Student: The target is a GIY-YIG nuclease from Marinicaulis flavus, possibly just one domain of it: MAFYVYILASKKYGTLYIGMTDDLEKRIWERKEKVLKGFTAKYDVNQLVWYEMHDTRESAFIRERSMKKWSRNWKINLIERENPDWEDLSETWSS

The starting minibinder is: ESLPEIFAKLADKFEKLAAKAKNNKKAFKVFKKAAKYFKDLAKEIDPYVSKEEYDDIMNITEDLVAEIFEEAYGKDADVDFDEFMNQ

Tutor: Every structure and every verdict on binding here comes from computation, not measurement.

Student: In the first trial, which way does the binder replacement I60W shift predicted affinity?

Tutor: Downward. In the starting design, our reference, Ile60 on the third helix nestles against the target's Tyr17, Tyr43 and Val45. With tryptophan, no reliable bound arrangement emerges, perhaps because the large ring cannot fit there.

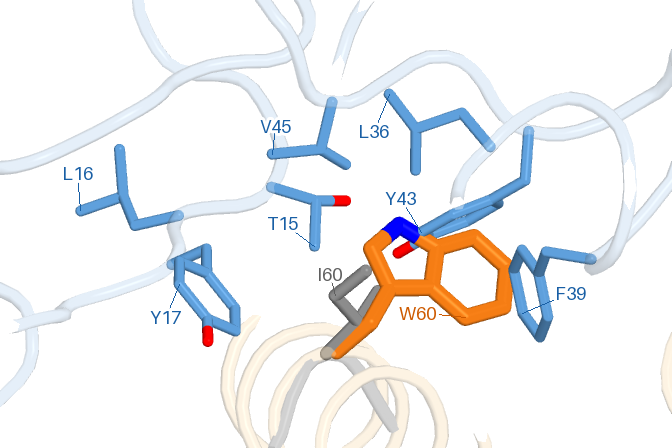
I60W laid onto the earlier pose near target Tyr17, Tyr43 and Val45, with the old side chain gray, the new one orange and target residues blue. The close-ups each come from a single predicted structure, whose polar contacts are dashed; the text goes by what most predictions agree on, which may be fewer bonds.

Student: Does I60Y weaken or strengthen predicted binding?

Tutor: It weakens it. Again the binder cannot be placed with confidence, suggesting that this spot prefers a compact aliphatic side chain to an aromatic one.

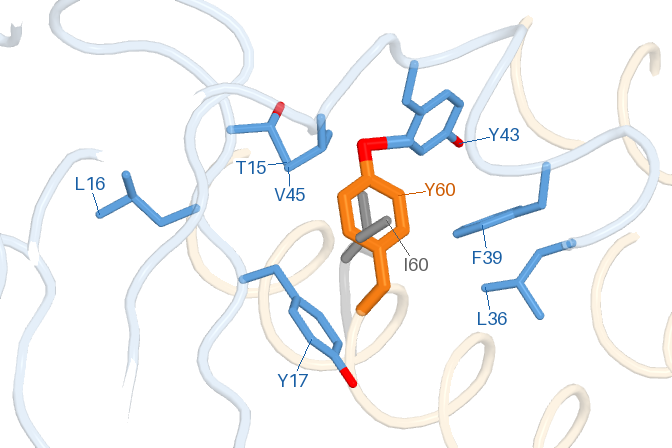
I60Y with target Tyr17, Tyr43 and Val45.

Student: Should the combination F7Y, D63I and E67D be avoided?

Tutor: Yes, predicted binding drops. In the reference, Phe7 grazes target Phe39, Asp63 hydrogen-bonds to the backbone of target Leu16 and pairs with target Arg72 and Lys75, and Glu67 hydrogen-bonds to target Thr15. The variant's docking is uncertain. Losing Asp63's charge is a plausible cause, but no replacement is isolated.

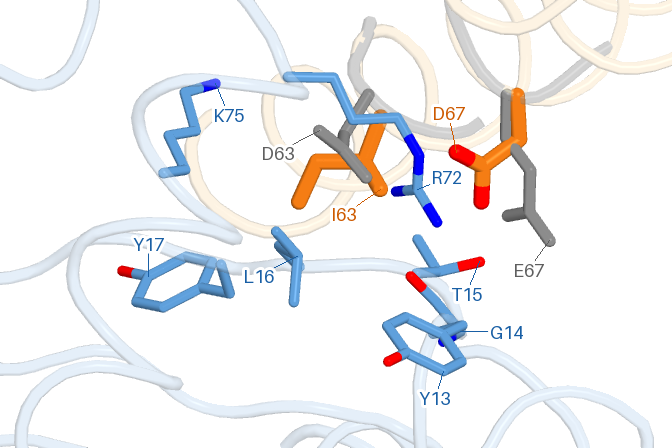
D63I and E67D laid onto the earlier pose near target Thr15, Leu16, Arg72 and Lys75.

Student: Briefly, L64F and binding?

Tutor: A predicted improvement, so this becomes the reference. Leu64, on the third helix, lies against target Tyr43, whereas phenylalanine rests on target Lys42, probably covering its hydrocarbon stem. Binder Glu67 gains a salt bridge to that lysine, although binder Asn59 loses its hydrogen bond to the backbone of target Ile18.

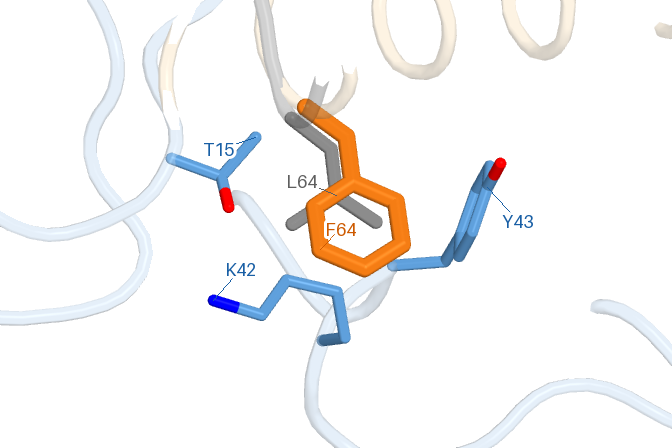
L64F with target Lys42 and Tyr43.

Student: Does L41K compromise binding relative to the reference?

Tutor: Yes, it is predicted to. Leu41, on the second helix, contacts target Tyr43, while lysine leans on target Phe39. Binder Asp56 gains a salt bridge to target Arg27, but a charge probably sits poorly beside these aromatic rings.

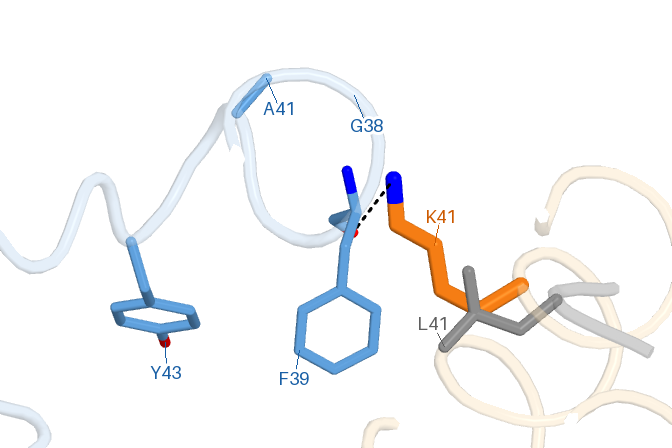
L41K with target Phe39 and Tyr43.

Student: Where does the variant with E44K, N59Q and A66G stand?

Tutor: Ahead of the reference in the predictions, and all three carry forward. On the third helix, Gln59 keeps asparagine's contact with target Tyr17, reaches target Lys68 and restores the backbone hydrogen bond to target Ile18. Lys44 loses glutamate's faint touch on target Gly38, and Gly66 only brushes target Arg72, where alanine packed. Glutamine's reach may help, but the credit belongs to the set.

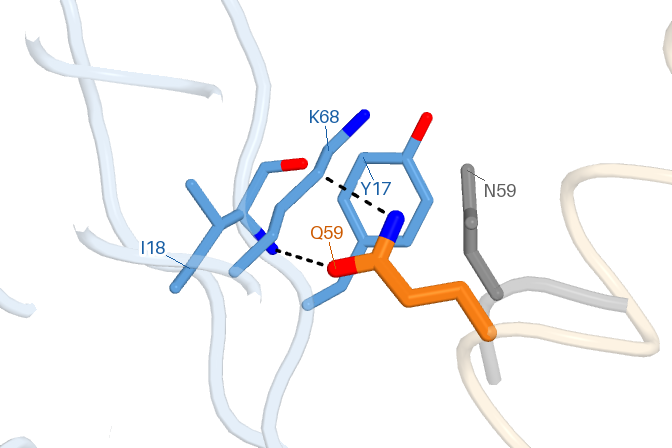
N59Q with target Tyr17, Ile18 and Lys68.

Student: Which way does E52A shift affinity?

Tutor: Neither way; predicted affinity is about unchanged, and the reference stays. Glu52, on the third helix, pairs with target Arg27 in the starting design, but in the current reference it has no lasting contact, and neither does alanine.

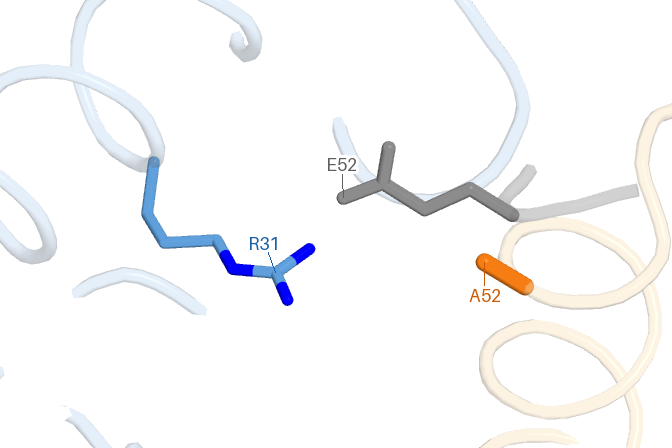
E52A with target Arg31.

Student: Does Y37F weaken or strengthen binding?

Tutor: It strengthens predicted binding, giving a new reference. On the second helix, Tyr37 contacts target Lys42 and Tyr43; phenylalanine contacts target Thr40 and Tyr43. Dropping the hydroxyl may let the ring settle better. Binder Asp56 and Glu67 also gain salt bridges to target Lys34 and Lys42, respectively.

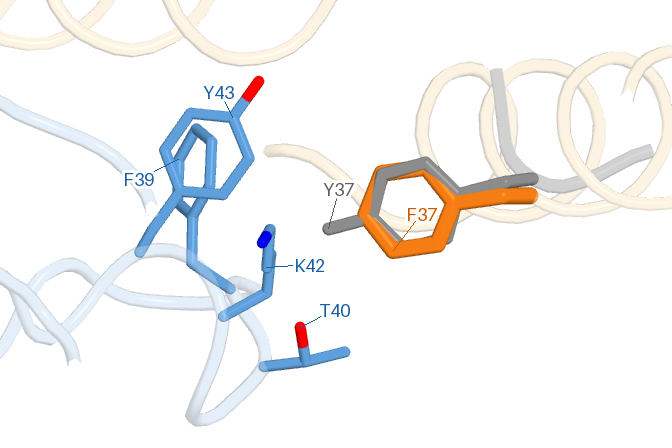
Y37F with target Thr40, Lys42 and Tyr43.

Student: Should A11L be avoided?

Tutor: Not necessarily; it is predicted to be neutral, and Ala11 stays. Neither side chain at this first-helix position holds a contact with the target. Binder Glu67 loses its hydrogen bond to the backbone of target Thr15, at no evident cost.

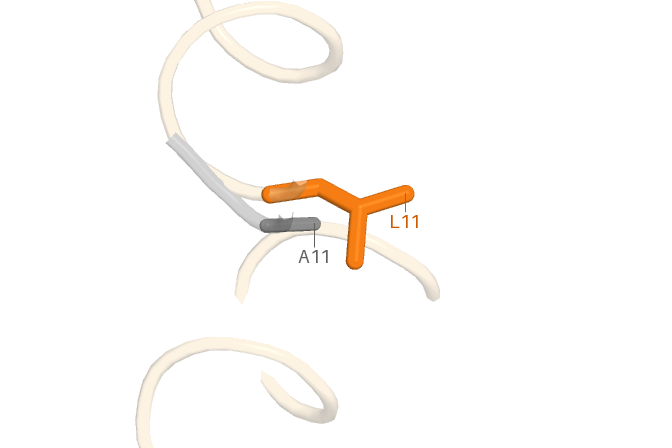
A11L, with no target residue close enough to draw.

Student: In short, D63E and binding?

Tutor: It severely impairs predicted binding. Asp63, on the third helix, fits against target Thr15, Leu16 and Arg72, hydrogen-bonds to that leucine's backbone, and forms salt bridges with target Arg72 and Lys75. Glutamate keeps only the lysine bridge. The charge is the same, so the extra carbon probably pushes the carboxylate out of position.

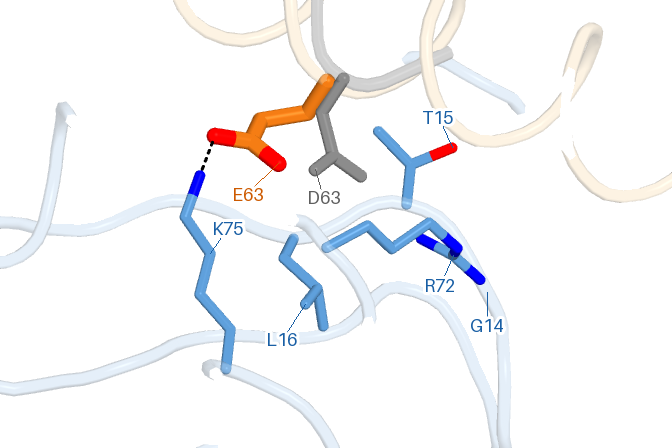
D63E with target Thr15, Leu16, Arg72 and Lys75.

Student: Do F38W, L41F and E53P together compromise binding?

Tutor: Yes, the prediction falls below the reference. Trp38 skims target Tyr43 as phenylalanine does, and Phe41 adds that tyrosine to leucine's contact with target Phe39. Pro53, like glutamate, only grazes the target, and binder Asp56 loses its bridge to target Lys34. Proline might disturb the third helix, but the contacts single out no cause.

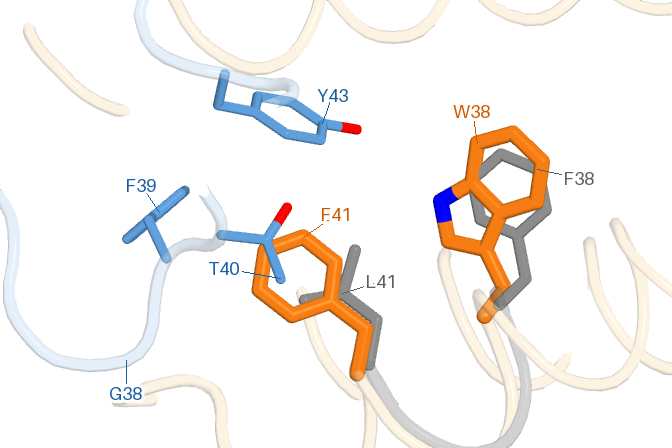
L41F and F38W with target Phe39 and Tyr43.

Student: Where does the variant with I45L, D56F and K75Q stand?

Tutor: Behind the reference, as modelled. In the binder's loops, Leu45 keeps isoleucine's contact with target Phe39, and Gln75 turns a faint touch on target Asn73 into a hydrogen bond. Phe56 lies against target Tyr17, Arg31 and Leu36, but gives up aspartate's hydrogen bond to the tyrosine and its salt bridges to target Arg31 and Lys34. That trade is a likely cause, though it is not isolated.

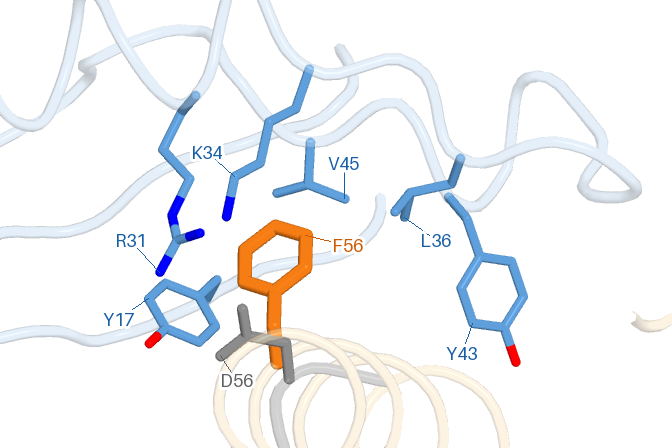
D56F with target Tyr17, Arg31, Lys34 and Leu36.

Student: Which way does F64D shift predicted affinity?

Tutor: Sharply downward. Phe64 rests on target Lys42, but aspartate forms no salt bridge there and merely brushes target Thr15. Binder Thr61 also loses its hydrogen bond to target Tyr43. This position seems to need nonpolar bulk more than an opposite charge.

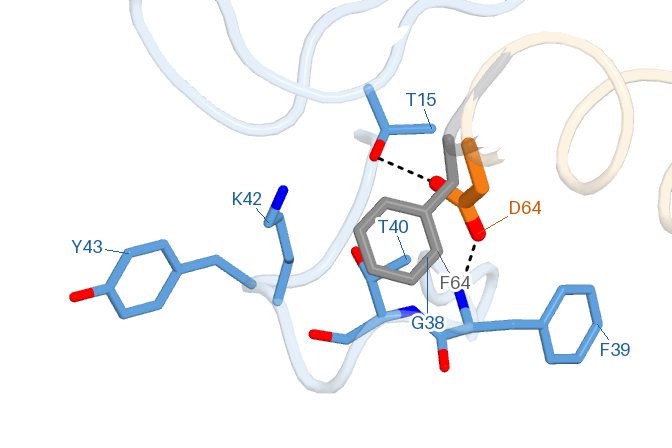
F64D with target Thr15, Lys42 and Tyr43.

Student: Do A21S, F64R and E67Q weaken or strengthen binding?

Tutor: Together they weaken predicted binding. Position 21 stays clear of the target. Arg64 contacts target Tyr43 instead of Lys42, and Gln67 keeps a hydrogen bond to target Thr15 but loses glutamate's salt bridge. Binder Lys44 now lies near target Lys42, so crowded positive charge may contribute.

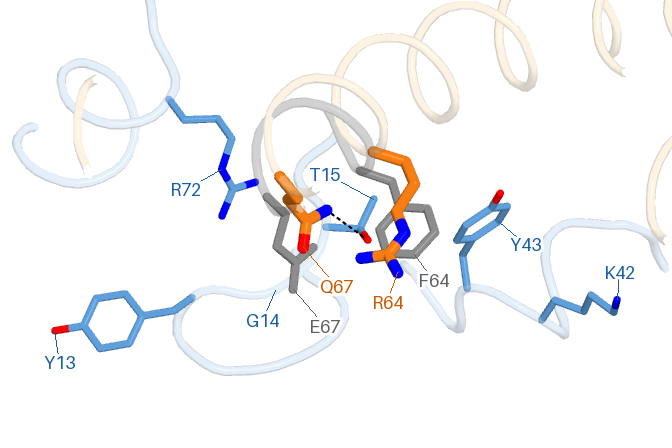
E67Q and F64R with target Thr15, Lys42, Tyr43 and Arg72.

Student: Should Q59I be avoided?

Tutor: Yes, predicted binding drops steeply. Isoleucine still contacts target Tyr17, but cannot make glutamine's hydrogen bond to the backbone of target Ile18. That supports a role for the amide at this position.

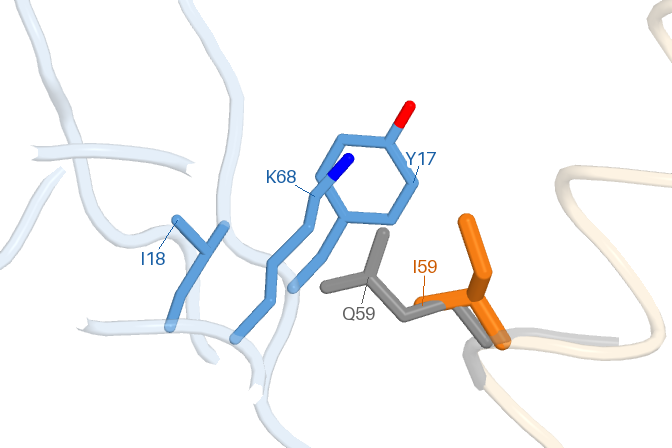
Q59I with target Tyr17, Ile18 and Lys68.

Student: Briefly, E67I and binding?

Tutor: No clear predicted effect, so Glu67 stays. Isoleucine on the third helix keeps the packing against target Gly14 and Arg72, while losing the hydrogen bonds to target Thr15 and the salt bridge to target Lys42. Those polar contacts appear dispensable, or nonpolar packing may compensate.

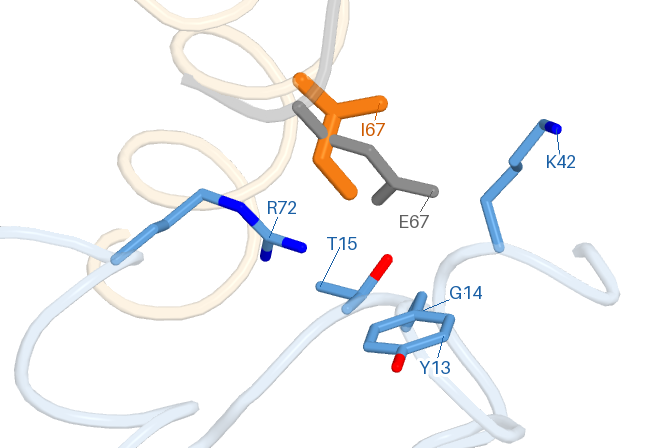
E67I with target Gly14, Thr15, Lys42 and Arg72.

Student: Does F38N compromise binding relative to the reference?

Tutor: Yes, heavily, in the predictions. Phe38, on the second helix, only skims target Tyr43, and asparagine has no stable contact. Yet the binder shifts, its Phe7 leaving target Phe39 and its Ile60 leaving target Tyr43. The ring probably supports the binder's own core, holding the contact residues in place.

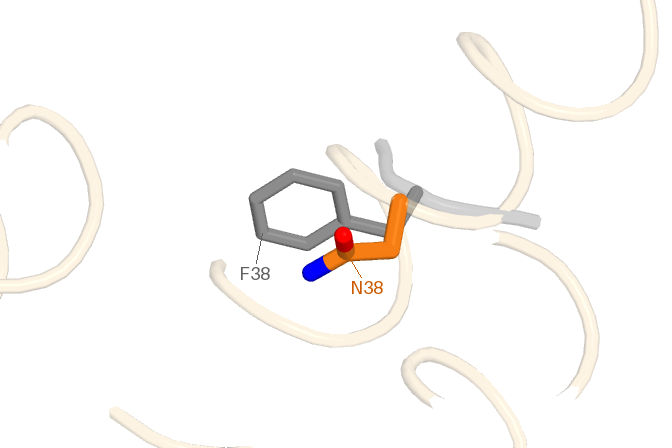
F38N with the old binder laid onto the new pose and no target residue close enough to draw.

Student: Where does the variant with F37Y, I60W and F64Y stand?

Tutor: Far behind the reference in predicted binding. No dependable complex emerges to show what becomes of the packing around target Thr40, Lys42, Tyr43 and Val45. Tyr37 and Trp60 each fare worse in earlier single comparisons, so the effect of Tyr64 cannot be separated.

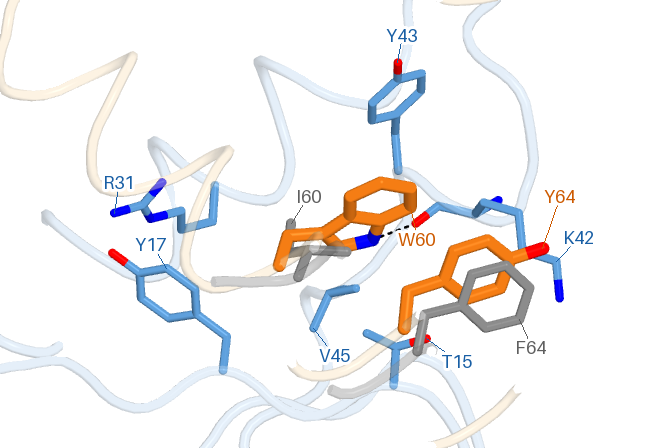
I60W and F64Y with target Lys42, Tyr43 and Val45.

Student: On the current reference, which way does L41K shift predicted affinity?

Tutor: Downward again. Leu41 now lies against target Phe39, while lysine holds no contact. Binder Asp56, Thr61 and Phe64 also lose interactions with target Lys34, Tyr43 and Lys42, respectively. Both backgrounds suggest that this position needs a hydrophobic side chain.

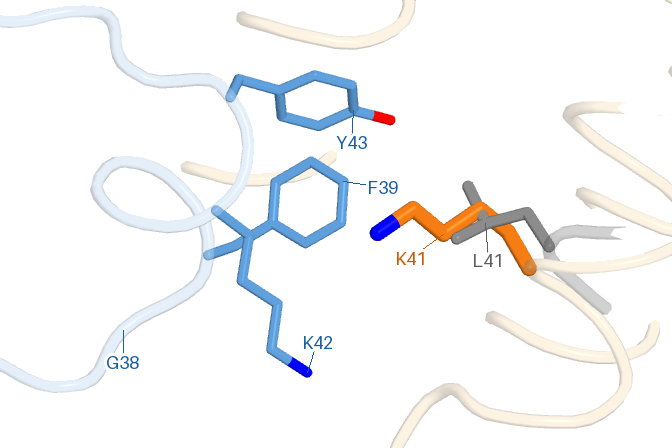
L41K with target Phe39, Lys42 and Tyr43.

Student: Which design is best overall?

Tutor: The one carrying Y37F, E44K, N59Q, L64F and A66G. It has a confidently modelled interface and is predicted to bind far better than the start.

Its sequence is: ESLPEIFAKLADKFEKLAAKAKNNKKAFKVFKKAAKFFKDLAKKIDPYVSKEEYDDIMQITEDFVGEIFEEAYGKDADVDFDEFMNQ

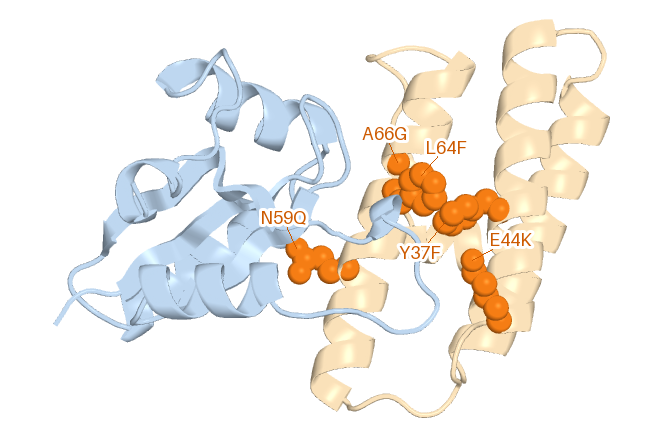
The final complex, with the target pale blue, the binder pale orange and side chains that differ from the start as orange spheres.

Student: What does this target want from a binder?

Tutor: The predictions favor hydrophobic packing around target Phe39, Lys42, Tyr43 and Val45. The binder supplies it with phenylalanines at 37 and 64, leucine at 41 and a compact isoleucine at 60. Its Phe7, Ile45 and Ile57 also contact the target's phenylalanine, and its Phe38 probably gives support from behind.

They also favor precisely placed polar groups: binder Asp63 for the target's Leu16 backbone, Arg72 and Lys75, and binder Gln59 for the target's Ile18 backbone. Less certainly, they favor binder Asp56 for target Tyr17, Arg31 and Lys34. Binder positions 11, 52 and 67 tolerate the replacements tried.

The predictions argue against aromatic rings at binder position 60, lysine at 41, aspartate at 64, asparagine at 38, isoleucine at 59, and lengthening Asp63 by even one carbon.